The target is a transcriptional regulator from Leptospira.

Target sequence: MKTQPRKKKESGTGVRERILDTATSLFYKQGFSSTGMRQIIQESNSVAASLYDHYPSKKELGLAYLARQEEKTLSDLQSLMDRYPDLGEFLRAWVILKEKQIRHGEFVGCPFAGFASQVMDSDPEYTEFLKDIVNKWIRMISDYLQKAIGSGQLKRNMDIQYVARRILMAYHGSITMWRMTQELRFIREMDDSLREIVEEYRIL

Starting binder: SPREKLRALKRDVNELQFEDELDQILANNPDLSEEEKAEAKAKLKKKLDKQNAKDEPEDEAEEEAEDAAEA

The predicted pose of the binder on its target:
């Protein structure tokens, strides 16, 4: 079956990207465990030989999926951090973005936590990849907090990495409660939780 | 006011997402003609305007209802 795309022009690796786009949508919305390679071949309008030429196994496609989700998640966060050097505005903008993504059906839960719960301890390479993502996320928050100290917004006597971990835990706690209940108040209350964590260190 | 600051921040977050999405399109499609770039920008601008319109009336009505209920 031929597609009729009004889509972006394909690069020399357009098939690889189509496969990853399809897999990303299915793994995120339907679930990694619930999605087979046959469905991905079908829905990406590719053939088995071509898919396996680019992604030799479901594991390799799963790792590529995680990398794609990492890039989007951390890029969105970095954009907010660059746009909002004011700590209060940054934290609120992060919650605003998350609430909007939820209302539009673009965010259905943390892709990393969801993936982790589906694969459990099946492969240490998944575990190492997820650990690296979490560490990068903590480092980004830590770097932002360090800049906020340097600009006089936060006190210097703060354990930066510990506070960054508390922020990330509160973020995921709110998302987890929202996913379990579908109550948006948990997302809105994230704003309060994040501000509370940093309040004792704020200078103004 | 706090509500005006919140509305302004919501608009600015929408603007940031528009800018990021446009940048991604241009980076992924370096061969676009100037006309094609303008079409992509115009399409995203319509999406941005629609999003800003949705955010403003709905959020304001919700806030007013909560304020009225507390009286």

All structures and outcomes described here are computed predictions, not experimental measurements.

## Variant 1

The model says that glycine in place of Asp12, phenylalanine in place of Leu16 and tyrosine in place of Lys54 greatly weaken the binder's interface. In its first helix, Asp12 normally pairs with target Arg83 and hydrogen-bonds to Tyr84, while Leu16 rests against target Ser79, Leu80 and Arg83. Lys54, in the second helix, has no lasting partner. The variant cannot be placed reliably, so no single mutation can be blamed.

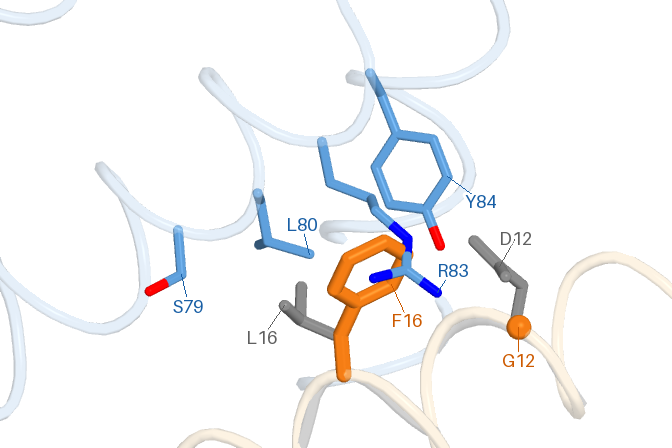
Phe16 and Gly12 are overlaid on the earlier pose near target Arg83 and Tyr84, with old side chains gray, new ones orange and target residues blue. Only one of the repeated predictions is pictured each time, with dashes for its possible hydrogen bonds; a bond that most other predictions lack is treated as absent in the text.

## Variant 2

With phenylalanine in place of Leu16 and isoleucine in place of Ala61, predicted binding is severely impaired, and again no dependable pose emerges. Ala61 has no steady contact to lose, which casts suspicion on the bulkier ring at 16 without isolating it.

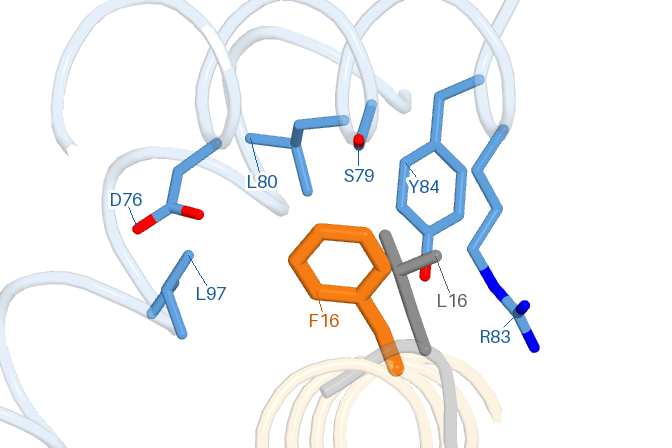
Phe16 is shown with target Ser79, Leu80 and Arg83.

## Variant 3

Relative to the start, isoleucine in place of both Glu58 and Asp59 makes a better predicted binder. Neither acidic residue in the second helix holds the target. Ile58 now packs against target Arg103, plausibly using the hydrocarbon part of that side chain, while Ile59 stays unengaged. Binder Asn52 and Asp55 gain hydrogen bonds to target Lys100 and His104, respectively, although some packing elsewhere is lost. This becomes the working design.

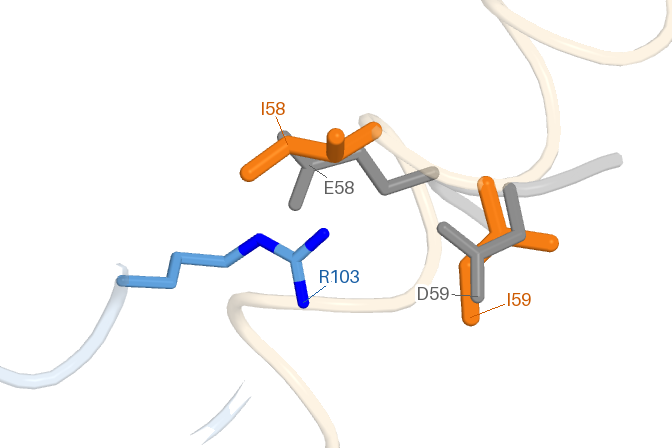
Ile58 and Ile59 are shown with target Arg103.

## Variant 4

Predicted affinity is badly compromised by glycine in place of Asp12, methionine in place of Gln17 and tyrosine in place of Lys54. Gln17 only grazes target Lys100 and Glu106, so the clearest sacrifice is Asp12's hold on Arg83 and Tyr84. Without a trustworthy pose, the cause stays uncertain.

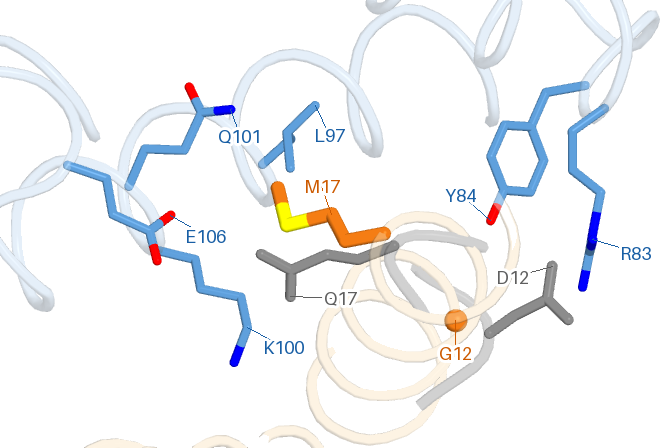
Met17 and Gly12 are overlaid on the earlier pose near target Arg83, Tyr84, Leu97 and Lys100.

## Variant 5

Glycine in place of Asp12 and glutamate in place of Gln51 leave a much weaker predicted binder. Glu51, in the second helix, trades a hydrogen bond to target Glu106 for salt bridges with Lys100 and Arg103, a sensible charge match. Gly12, however, gives up the bonds to target Arg83 and Tyr84, and binder Val13 loses Tyr84 too. Binder Glu15 and Leu9 pick up these partners, so the contacts do not fully explain the drop.

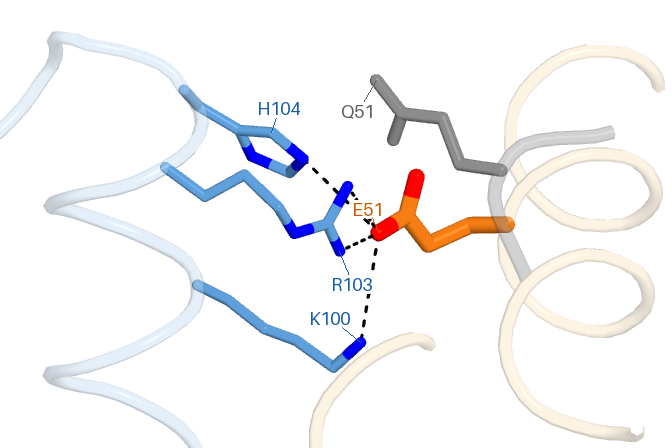
Glu51 is shown with target Lys100, Arg103 and His104, with the old binder overlaid on the new pose.

## Variant 6

In the model, phenylalanine in place of Leu16 with glutamate in place of Ile58 appears to compromise binding. Phe16 touches the same three target residues as leucine, and Glu58 exchanges packing on target Arg103 for a salt bridge. Meanwhile, binder Asp20 and Asn52 lose their hydrogen bonds to target Ser79 and Lys100, which may outweigh the new charge pair.

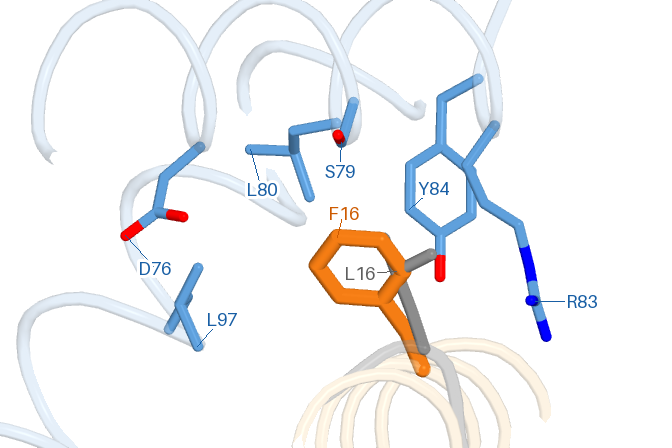
Phe16 is shown among target Ser79, Leu80, Arg83 and Leu97.

## Variant 7

The model says that tyrosine in place of Lys10 and asparagine in place of Asp12 sharply weaken the interface. Lys10 ordinarily lies against target Ile96, and tyrosine puts a rigid ring there. Asparagine keeps aspartate's shape but lacks the charge that attracts target Arg83. Either could matter, but no reliable pose is available to tell.

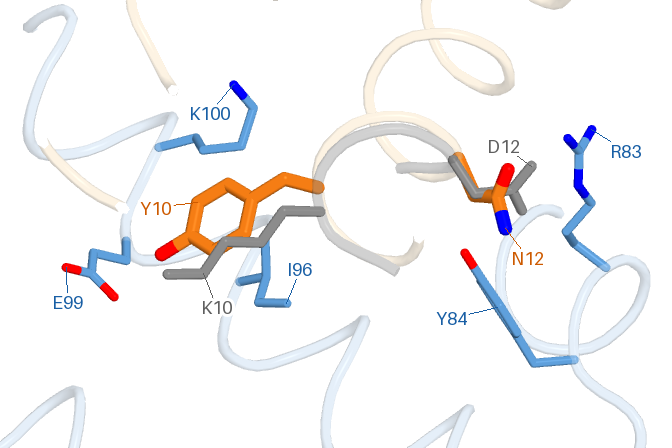
Asn12 and Tyr10 are shown with target Arg83, Tyr84 and Ile96.

## Variant 8

With lysine in place of Leu9 and methionine in place of Leu16, computed binding is heavily impaired and the binder's position is uncertain. Leu9 normally nestles among target Tyr84, Arg92 and Ile96. Lysine would bring a positive charge to a largely nonpolar spot beside an arginine, a likely penalty, though the second packing leucine changes too.

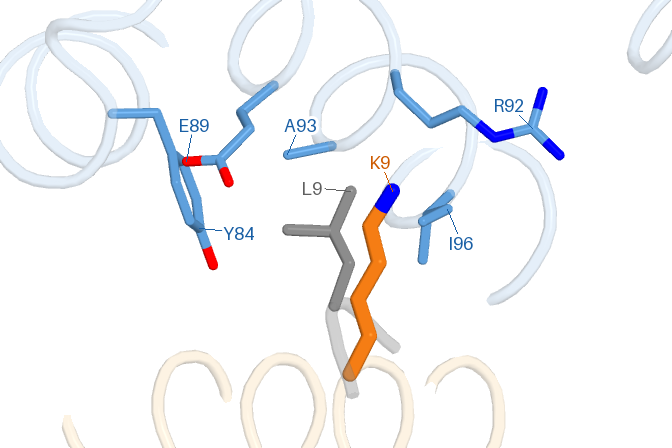
Lys9 is overlaid on the earlier pose near target Tyr84, Arg92 and Ile96.

## Variant 9

Relative to the working design, isoleucine in place of Lys10, glutamine in place of Asp12 and tyrosine in place of Glu62 make a far poorer predicted binder. No convincing pose results. Removing Glu62 from the second helix would ease repulsion from target Glu99, but the mutations forfeit two salt bridges, from Glu62 to target Arg188 and from Asp12 to target Arg83.

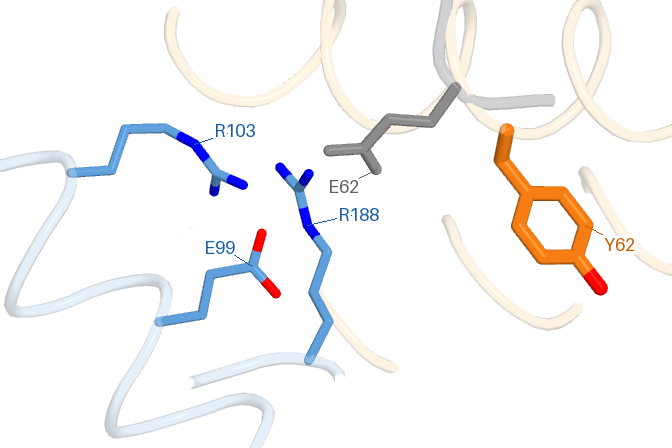
Tyr62 is overlaid on the earlier pose near target Glu99, Arg103 and Arg188.

## Variant 10

Expected affinity falls steeply with aspartate in place of Leu16 and histidine in place of Gln17. Gln17 has little contact to lose, whereas aspartate would replace Leu16's packing on target Leu80 with a charge that is costly to bury. This remains an inference, since the model cannot settle on a pose.

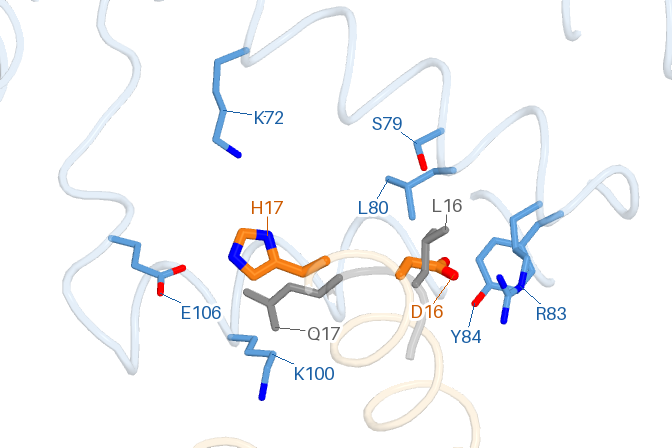
Asp16 and His17 are overlaid on the earlier pose near target Leu80, Arg83 and Lys100.

## Variant 11

Glutamate in place of both Lys10 and Gln17 leaves a far weaker predicted binder. Glu10 still rests on target Ile96. Glu17 reaches target Leu97 and pairs with Lys100, but also approaches the negative Glu106. That repulsion, along with reduced contact between the first helix and target Tyr84, may cancel the value of the salt bridge.

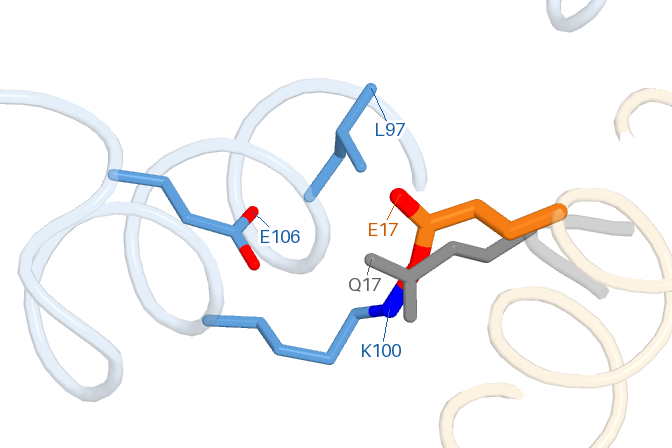
Glu17 is shown with target Leu97, Lys100 and Glu106.

## Variant 12

Proline in place of Val13, glutamine in place of Leu16 and asparagine in place of Glu19 appear to damage modelled binding severely, leaving no credible pose. Val13 normally sits among target Tyr84, Ala93, Ile96 and Leu97, and proline is likely to distort the helix there. The other mutations make a nonpolar contact polar and remove Glu19's salt bridge to target Arg83.

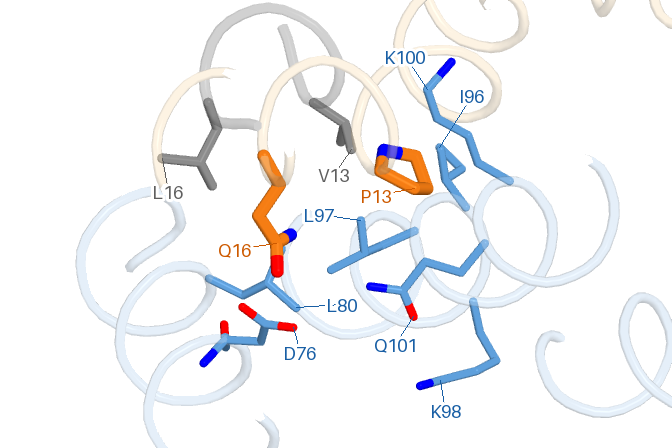
Gln16 and Pro13 are overlaid on the earlier pose near target Leu80, Ile96 and Leu97.

## Variant 13

The model says that methionine in place of Gln17, lysine in place of Asp20 and glutamate in place of Gln51 strengthen the interface. Met17 lays a nonpolar side chain on target Leu97, where glutamine made little contact. Asp20 hydrogen-bonded to target Ser79; the longer, positive Lys20 packs there, hydrogen-bonds to Ser75 and pairs with Asp76. Glu51 keeps contact with target His104. The credit cannot be divided, and all three mutations enter the working design.

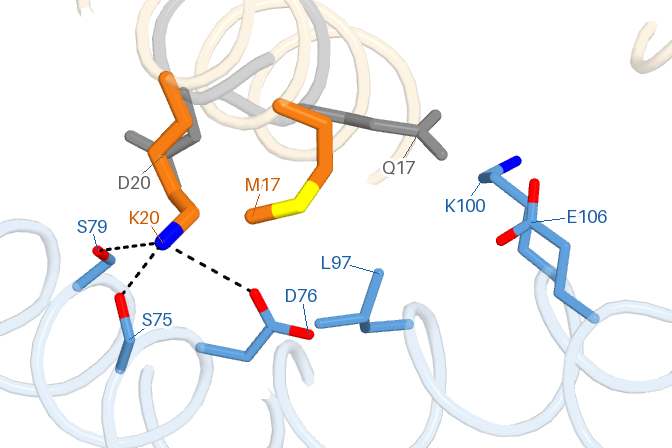
Lys20 and Met17 are shown with target Ser75, Asp76, Ser79 and Leu97.

## Variant 14

With methionine in place of Leu9, asparagine in place of Asp12 and tyrosine in place of Glu19, predicted binding is impaired. Met9 extends its packing to target Glu89 and Ala93. Asn12, however, offers target Arg83 a hydrogen bond instead of a salt bridge, and Tyr19 finds no stable partner. Losing both charge pairs with Arg83 probably costs more than the extra packing returns.

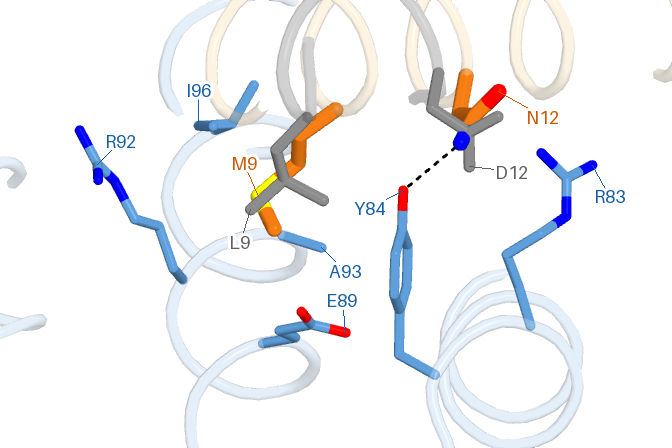
Met9 and Asn12 are shown with target Arg83, Tyr84, Glu89 and Ala93.

## Variant 15

Relative to the working design, glycine in place of Asp12 and tyrosine in place of Lys54 make a better predicted binder. Tyr54 packs against target Arg103, where lysine had no steady contact, and aromatic rings often suit arginine's flat end. Gly12 hardly reaches the target, but binder Glu15 takes over the salt bridge to Arg83, and Leu9 gains a backbone hydrogen bond to Tyr84.

Both mutations are carried forward. This sequence differs from the much poorer variant 4 only by Lys20 and Glu51, which suggests that their added anchoring lets the binder do without Asp12.

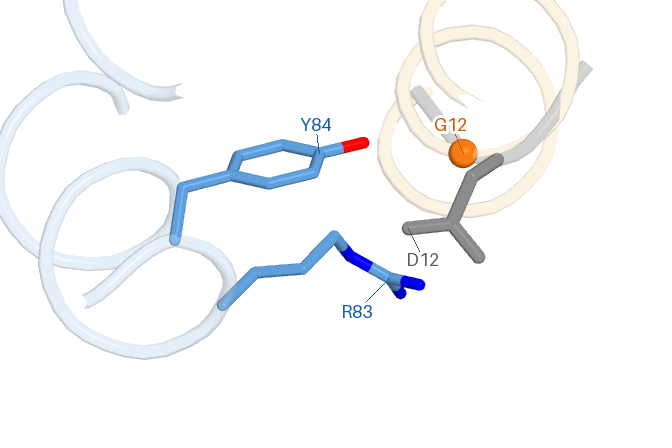
Gly12 is shown with target Arg83 and Tyr84.

## Variant 16

Predicted affinity is essentially unaltered by phenylalanine in place of Leu16 and lysine in place of Ala27. Phe16 extends beyond target Ser79 and Leu80 to Asp76, Arg83 and Leu97, but binder Lys20 loses its hydrogen bond to Ser75. Position 27 stays unengaged. The ring seems tolerable in this setting without bringing a gain, so the working design stands.

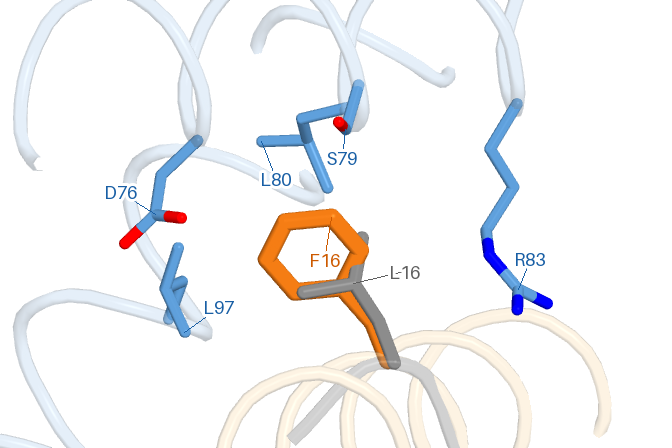
Phe16 is shown with target Asp76, Ser79, Leu80, Arg83 and Leu97.

## The resulting design

Variant 15 is the best overall, with a confidently modelled interface and far better predicted binding than the start. It combines Gly12, Met17, Lys20, Glu51, Tyr54, Ile58 and Ile59.

Final sequence: SPREKLRALKRGVNELMFEKELDQILANNPDLSEEEKAEAKAKLKKKLDKENAYDEPIIEAEEEAEDAAEA

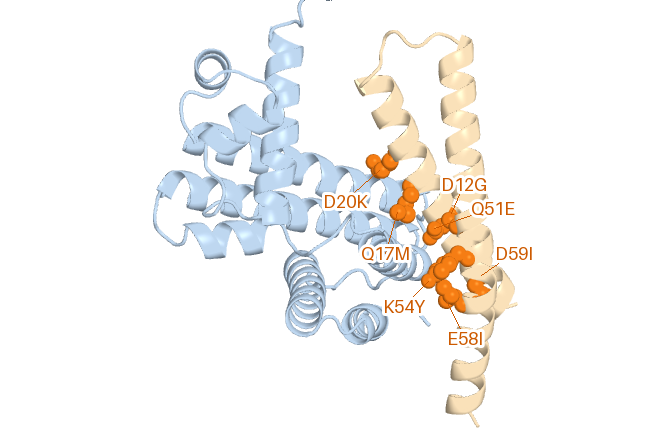
The final complex shows the target in pale blue and the binder in pale orange, with side chains that differ from the start as orange spheres.

## What the target wants

The predictions favor a nonpolar stripe along the binder's first helix: Leu9, Val13, Leu16 and Met17 cover the target surface around Leu80, Tyr84, Ala93, Ile96 and Leu97. Charged residues border it, with Glu15 and Glu19 meeting target Arg83, and Lys20 meeting Asp76. On the second helix, they favor acidic residues at 51, 55 and 66 facing target Lys100, Arg103 and Arg92, and an aromatic ring at 54 against Arg103. Ile58 arrives with an improvement, though its contact does not persist in the final model.

The predictions argue against charge or proline within the stripe, and against stripping Arg83 of its acidic partners. Phenylalanine at 16 never accompanies a gain, and glycine at 12 is favored only with the other anchors in place. Because the mutations come in groups, these preferences are best read as applying to combinations.